# Notes on a MarR-type surface and a small helical binder

One aspartate stands out on this surface: it is the only acidic residue in a patch otherwise supplied with arginines, a lysine, small polar side chains and a few nonpolar ones. The target is an HTH marR-type domain-containing protein from Frondihabitans; proteins of this family typically bind DNA and regulate transcription. The binder is an 83-residue minibinder whose second and third helices supply most of its contacts. The structures here, and every rise, fall or tie in binding described below, were calculated and not measured.

Target sequence: MNTEPHAILETLISASNRLIRTAAQHTAHSMTSATARTLSILSSDGPLRTDELAAASRTGQPGMTKLLRNMVADELVYRIAEVDDARAWLIAITPKGTDAMLAWRRDLADAMAPLFDDLADDDWKAIETTAALLDEKSRREVVFA

Starting binder sequence: GMTKEEAKEKAKKLLDKAIEVIAKSGDNKELDKEVGFLFEKLAYIAIDDLGVDEDEVYEIMNLVYAEDYDKALKLLKKVLAKI

Predicted complex (target, then binder):
């Protein structure tokens, strides 16, 4: 058991990433991880330009452009013309996109669930508390100048 | 989990399947989605079971998402050959 805060966070990061990748390998292929990640960013951050999405998702701009074209065709997102730059589009999530993102998260949780079948109630309470803290800390914060 | 030898064999099978699907894809959006799924599985094995650097894997995946399969395959084969 790691007792140093930074070591605990490093373990949380590496274990969470490994769990997500493992679960994704055992999930029915409803969409790629890149599609799901893009929807998640739009859900949390609102409409964004393609370059902002590429940066946030660590997806190169040519890949993001093709990904978004397919997502528009699948009606998961839609384009909004930016007033100050006629060549720029903001990308926004649709209700269908939100539903698809939520279904993907549920599929991952369902795939992970057997890994946790041996946990006692106290362990589940610890996970619940951790999830709530991570959800709270991951929200955007206003930095006062 | 998987031994390194098992991971190499699984990666080879996934690579062979990806090459097969790419050869058939020809602007077929459903086959391009399948290529994406196959490469994501390959990427996860490369990172978690073969110790490949995540940044190299992300570079490969960005080529896949751009549908630049020739470059993606060349880079992936080079990365796997080092293992």
């Amino acid at each position: 058991m790691n007792t140093e805060p930074h070591a605990i966070l490093e373990t949380l990061i590496s274990a969470s990433n490994r769990l997500i990748r493992t679960a994704a390998q055992h999930t029915a292929h409803s969409m790629t991880s890149a599609t799901a990640r893009t929807l998640s960013i739009l859900s949390s951050d609102g409409p964004l330009r393609t370059d902002e999405l590429a940066a946030a998702s660590r997806t190169g701009q040519p890949g993001m452009t093709k990904l978004l074209r397919n997502m528009v065709a699948d009606e998961l997102v839609y384009r909004i013309a930016e007033v100050d730059d006629a060549r720029a589009w903001l990308i926004a999530i649709t209700p269908k996109g939100t539903d698809a993102m939520l279904a993907w998260r549920r599929d991952l949780a369902d795939a992970m669930a057997p890994l946790f079948d041996d946990l006692a109630d106290d362990d589940w309470k610890a996970i619940e508390t951790t999830a709530a803290l991570l959800d709270e800390k991951s929200r955007r914060e206003v930095v006062f100048a | 989990g998987m031994t390194k030898e098992e991971a190499k064999e699984k990666a080879k099978k996934l690579l062979d399947k990806a090459i097969e699907v790419i050869a058939k894809s020809g602007d077929n959006k459903e086959l391009d989605k399948e290529v994406g799924f196959l490469f994501e599985k390959l990427a996860y094995i490369a990172i978690d079971d073969l110790g490949v650097d995540e940044d190299e894997v992300y570079e490969i995946m960005n080529l896949v998402y751009a549908e630049d399969y020739d470059k993606a395959l060349k880079l992936l084969k080079k990365v796997l050959a080092k293992i």

## Asp74 and the loop before Ser33

The distinctive acid is the target's Asp74. In the starting model the binder's Lys33 paired with it, while the binder's Lys29, one helical turn earlier, only grazed the target's Asn70 and Ala73.

The first variant put phenylalanine in place of Lys29 and tryptophan in place of Glu54. Applied to the best design so far, the pair was predicted to disfavor binding, and the start was kept. Neither new side chain settled into a reliable position. Glu54 had only brushed the target's Arg21, so the old contacts explain little, and the two changes cannot be separated.

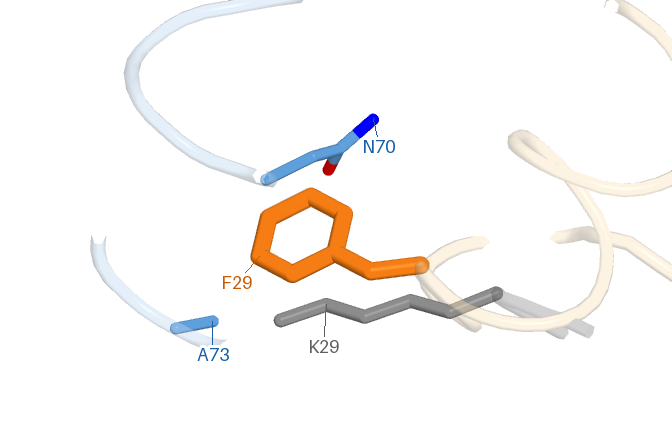
Phenylalanine in place of Lys29, with the old side chain gray, the new one orange, and the target's Asn70 and Ala73 blue. The close-ups each come from a single predicted structure, whose polar contacts are dashed; a bond that most other predictions lack is treated as absent in the text.

The next variant placed asparagine in place of Phe37, on the binder's second helix. Predicted outcome of the change: the complex with the target was left essentially unchanged, so Phe37 stayed. The phenylalanine had lain against the target's His29, Met31 and Thr32. Asparagine instead touched Ser30 and hydrogen-bonded to its backbone. A polar contact may have made up for the lost nonpolar area.

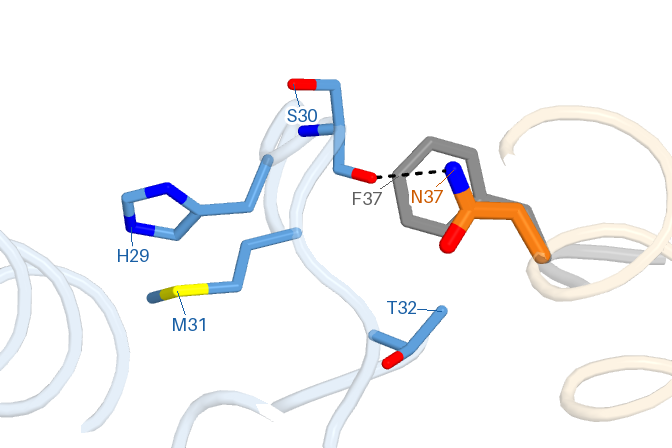
Asparagine in place of Phe37, beside the target's His29, Ser30, Met31 and Thr32.

Position 29 came up again, with arginine in place of Lys29. The predicted outcome was a gain in binding to the target, and Arg29 was carried forward. The new side chain lay against the target's Asn70 and Ala73 and formed a salt bridge with Asp74, which the lysine had not done. Opposite charges meeting there probably helped. The binder's Asp48 also gained a salt bridge with the target's Arg18.

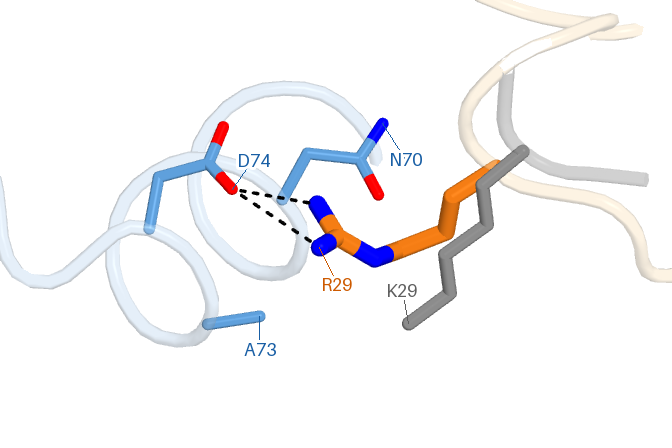
Arginine in place of Lys29, beside the target's Asn70, Ala73 and Asp74.

## Arg18 and Arg21, and back to Asp74

The binder's Asp48 now faced two target arginines, and this variant put tryptophan in its place. Applied to the best design so far, tryptophan in place of Asp48 was predicted to disfavor binding strongly, and Asp48 was retained. The aspartate had made salt bridges with both Arg18 and Arg21; tryptophan only rested against Arg18. Losing the negative charge is the likely reason. The binder's Tyr44 also lost its hydrogen bond to the target's Ser33.

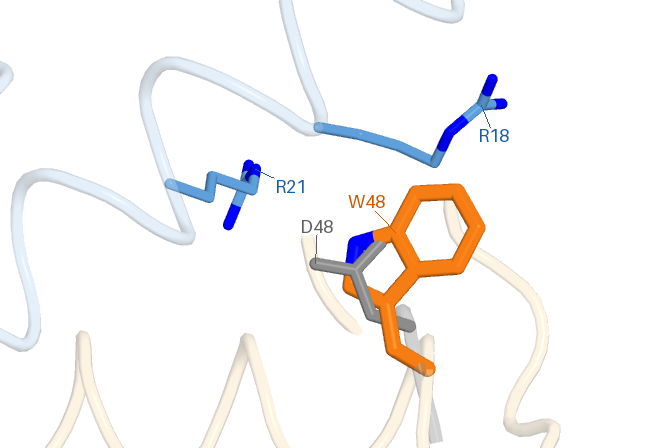
Tryptophan in place of Asp48, beside the target's Arg18 and Arg21.

The following variant reversed the charge at position 29, with glutamate in place of Arg29. Predicted outcome of the change: a less stable complex with the target, so Arg29 stayed. The salt bridge with Asp74 vanished, and glutamate merely skimmed Asn70 and Ala73. A negative side chain cannot pair with an aspartate, which probably accounts for the loss.

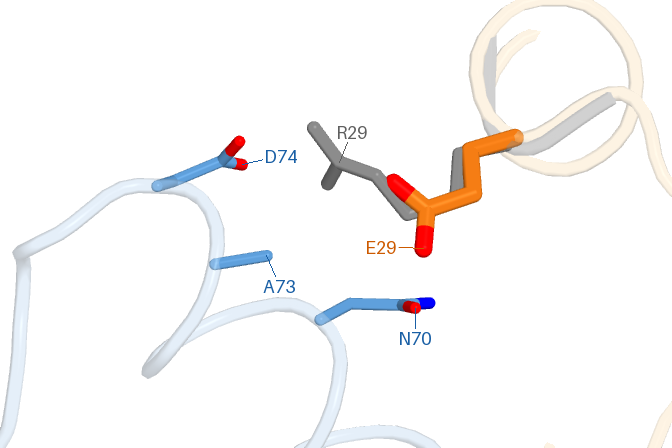
Glutamate in place of Arg29, beside the target's Asn70, Ala73 and Asp74.

Another variant combined leucine in place of Arg29 with glutamine in place of Met61. The predicted outcome was a large loss of binding to the target, and neither change was kept. Leucine carries no charge to offer Asp74, and its position was not modelled reliably. Met61 had no steady contact with the target beforehand, and Gln61 was poorly placed too. The missing charge at position 29 is a plausible cause, but the pair was never split.

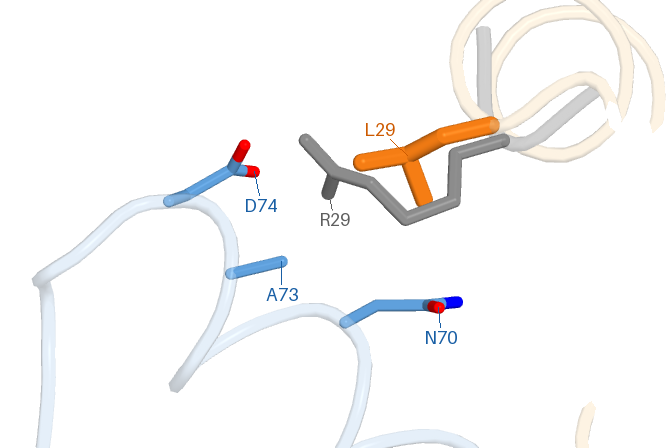
Leucine in place of Arg29, beside the target's Asn70, Ala73 and Asp74.

## Thr32, Ser33 and Ala34

Gly36 of the binder sat near the target's Thr32 with almost no contact. Applied to the best design so far, methionine in place of Gly36 was predicted to be binding-neutral, and the glycine remained. Despite its greater size, methionine touched Thr32 no more firmly than glycine had. Elsewhere, the binder's Arg29 lost its contact with Asn70, and its Tyr65 lost one with the target's Leu67.

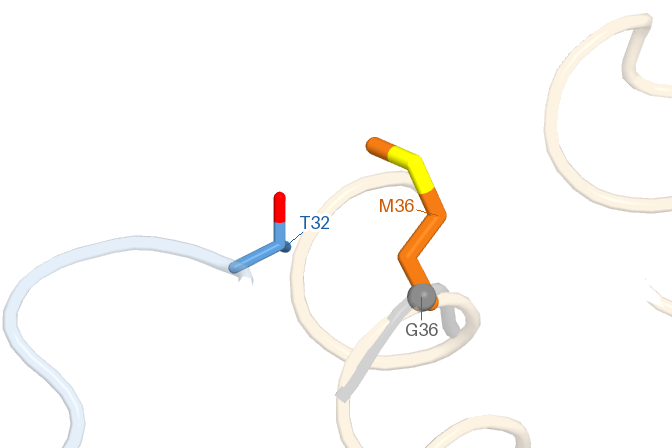
Methionine in place of Gly36, beside the target's Thr32.

One turn along the helix, the next variant put lysine in place of Glu40. Predicted outcome of the change: a severely destabilized complex with the target, so Glu40 was kept. The glutamate had touched Thr32 and Ser33 and hydrogen-bonded to Ser33's side chain and to the backbones of Ser33 and Ala34. The lysine had no dependable position. Swapping a negative charge for a positive one, on a surface already rich in arginine, probably did the damage.

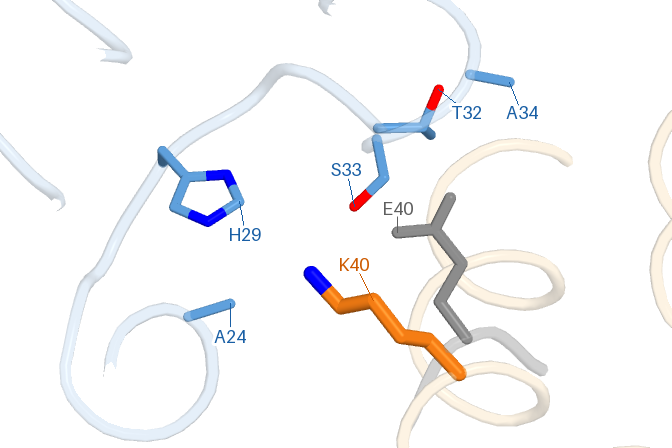
Lysine in place of Glu40, beside the target's Ala24, His29, Thr32, Ser33 and Ala34.

## From Arg58 to Lys66

On the binder's third helix, a variant placed arginine in place of Tyr58 and histidine in place of Tyr65. The predicted outcome was a large loss of binding to the target, and both tyrosines were retained. The binder's new Arg58 sat close to the target's own Arg58, where like charges would be expected to repel. Histidine kept the contacts with the target's Ala34 and Gly63 but lost the one with Leu67. The shares of the two changes remain unknown.

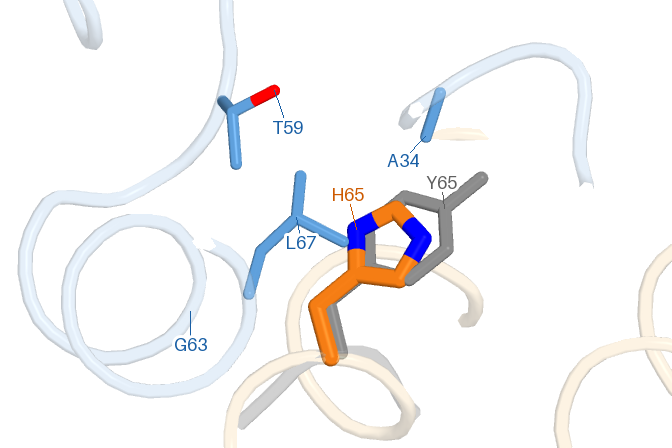
Histidine in place of Tyr65, beside the target's Ala34, Thr59, Gly63 and Leu67.

The next variant joined glutamine in place of Asn62 to aspartate in place of Glu67. Applied to the best design so far, the pair was predicted to disfavor binding, and neither was carried forward. The contacts do not make the reason plain. Gln62 kept the hydrogen bond to the backbone of the target's Gly60 and added contact with Thr59, while Asp67 still formed a salt bridge with Lys66. Only the contact between the binder's Tyr65 and Leu67 was lost.

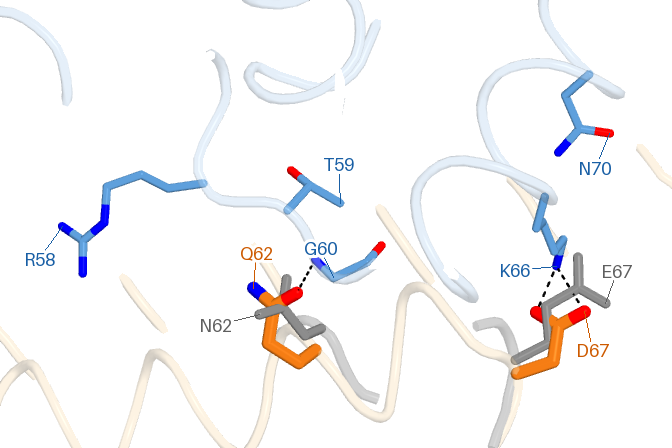
Glutamine in place of Asn62 and aspartate in place of Glu67, beside the target's Arg58, Thr59, Gly60, Lys66 and Asn70.

## Arg21, Thr32 and their neighbors

Ile47 of the binder lay against the target's Arg21, and this variant put alanine in place of Ile47. Predicted outcome of the change: a strongly destabilized complex with the target, so the isoleucine stayed. Alanine made no steady contact, probably because it is too small to cover the arginine. The binder's Glu40 also lost its hydrogen bond to the backbone of Ala34.

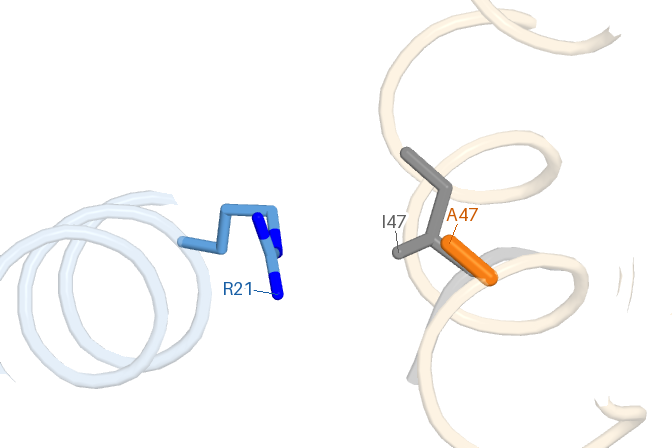
Alanine in place of Ile47, beside the target's Arg21.

Position 36 returned with isoleucine in place of Gly36. The predicted outcome was a gain in binding to the target, and Ile36 joined Arg29 in the best design so far. Isoleucine rested firmly against Thr32, which neither glycine nor methionine had managed; that added nonpolar contact may be the reason. The gain came despite two losses: Glu40's hydrogen bond to Ser33's side chain and Asp48's salt bridge with Arg18.

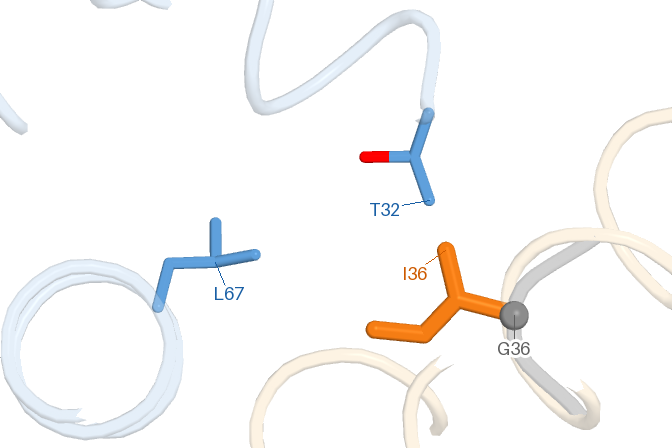
Isoleucine in place of Gly36, beside the target's Thr32 and Leu67.

Glu54 of the binder, by now in a salt bridge with Arg21, was tested alone. Applied to the best design so far, asparagine in place of Glu54 was predicted to disfavor binding, and Glu54 was kept. Asparagine is uncharged and made no steady contact with the target, so the lost charge pairing is the likely cause.

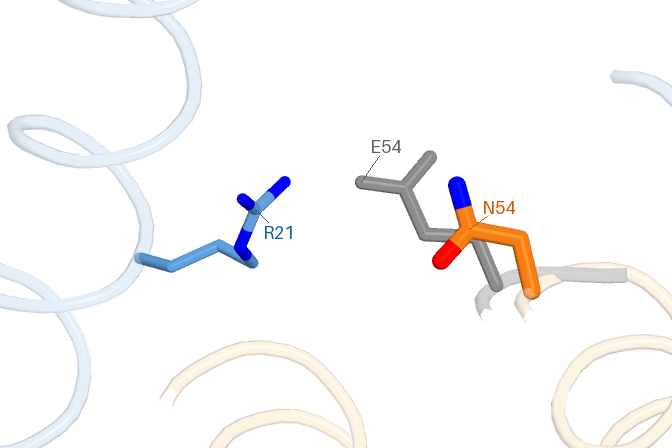
Asparagine in place of Glu54, beside the target's Arg21.

A further variant paired isoleucine in place of Phe37 with asparagine in place of Asp49. Predicted outcome of the changes: a more stable complex with the target, and both were carried forward. Ile37 kept the contacts with Ser30, Met31 and Thr32 and gave up the one with His29. Position 49 had no steady target contact before or after. The contacts do not explain the gain, nor show which change earned it.

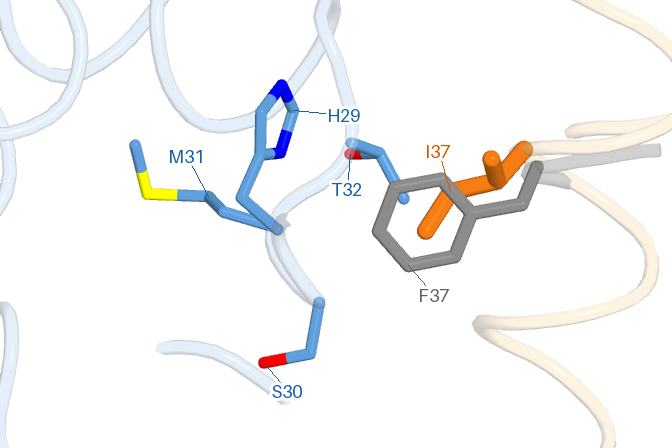
Isoleucine in place of Phe37, beside the target's His29, Ser30, Met31 and Thr32.

## The fourth helix, Gly60 and Asp74

The binder's Val79 lies on its fourth helix, away from the target. The predicted outcome of alanine in place of Val79 was no real change in binding to the target, and the valine stayed. Neither side chain had a steady contact to gain or lose, which fits the result.

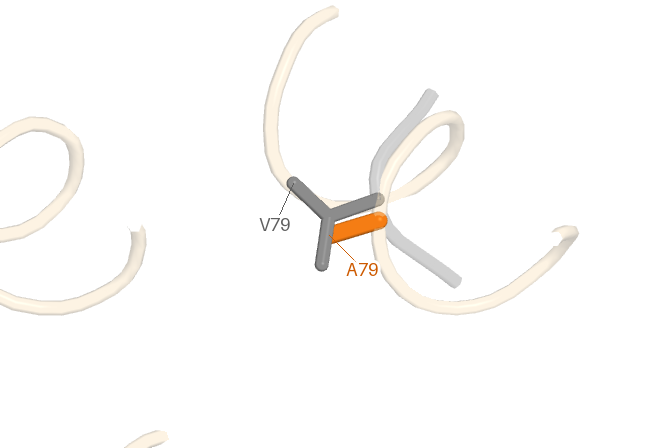
Alanine in place of Val79, with no target residue close enough to be drawn.

Glutamine in place of Asn62 was then tried without the change at position 67. Applied to the best design so far, it was predicted to be binding-neutral, and Asn62 remained. Glutamine kept the hydrogen bond to the backbone of Gly60 and added one to the backbone of the target's Arg58. Both side chains are polar amides, so similar behavior is unsurprising.

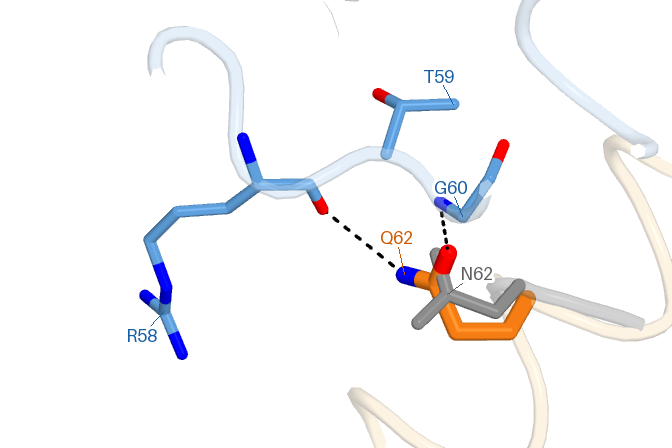
Glutamine in place of Asn62, beside the target's Arg58, Thr59 and Gly60.

Another variant put aspartate in place of Arg29 and lysine in place of Tyr58. Predicted outcome of the changes: a severely destabilized complex with the target, so neither was kept. Neither new side chain had a reliable position. Arg29 had been paired with Asp74, and a second aspartate there would be expected to repel it. Tyr58 had only grazed the target's Arg58, and its share cannot be isolated.

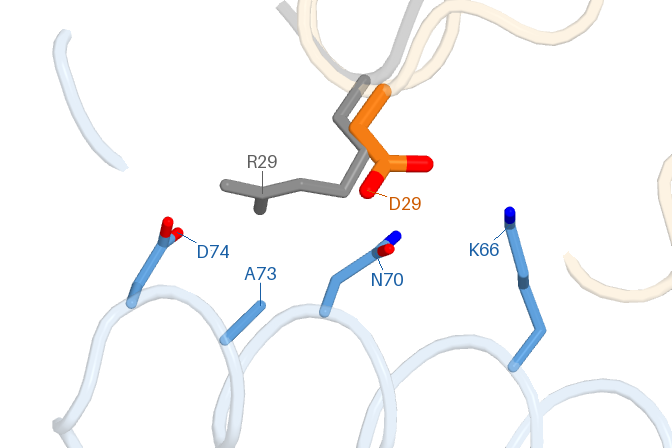
Aspartate in place of Arg29, beside the target's Lys66, Asn70, Ala73 and Asp74.

## The design that stood at the end

The overall best design carried Arg29, Ile36, Ile37 and Asn49, and was predicted to bind far better than the start.

Final binder sequence: GMTKEEAKEKAKKLLDKAIEVIAKSGDNRELDKEVIILFEKLAYIAIDNLGVDEDEVYEIMNLVYAEDYDKALKLLKKVLAKI

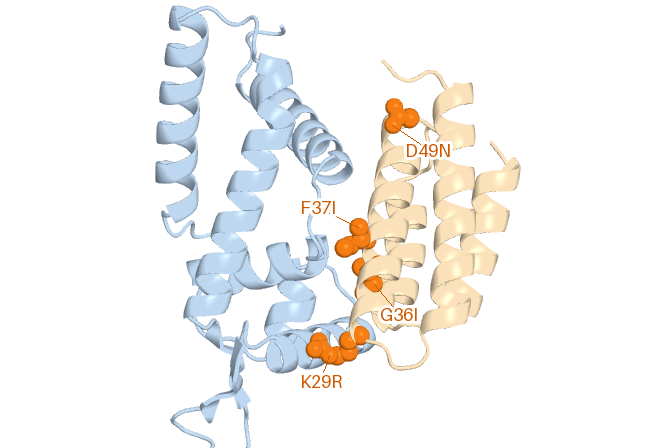
The whole final complex, with the target pale blue, the binder pale orange, and the side chains that differ from the start shown as orange spheres.

## What this target wants from a binder

The predictions favored matching charge to charge. Opposite Asp74, position 29 did best with arginine; glutamate alone was worse, and phenylalanine, leucine and aspartate all appeared in losing pairs. Lys33 also paired with Asp74 but was never varied. Facing Arg21, the acids Asp48 and Glu54 were each worth keeping, since replacing either one alone cost predicted binding. Glu40 suited the Ser33 and Ala34 stretch, and lysine there was best avoided.

Nonpolar side chains had their place too. Ile47 was favored over alanine against Arg21, and isoleucine at position 36 was favored beside Thr32, where methionine brought no gain. At position 37, phenylalanine and asparagine scarcely differed; isoleucine came with a gain, but only alongside Asn49.

On the third helix, position 62 tolerated either asparagine or glutamine. That casts some suspicion on aspartate at position 67 in the losing pair, although the two tests used different backgrounds. Keeping Tyr58 and Tyr65 was the safer course, and adding positive charge near the target's Arg58 looked unwise, though changes at both tyrosines were only ever tested in pairs.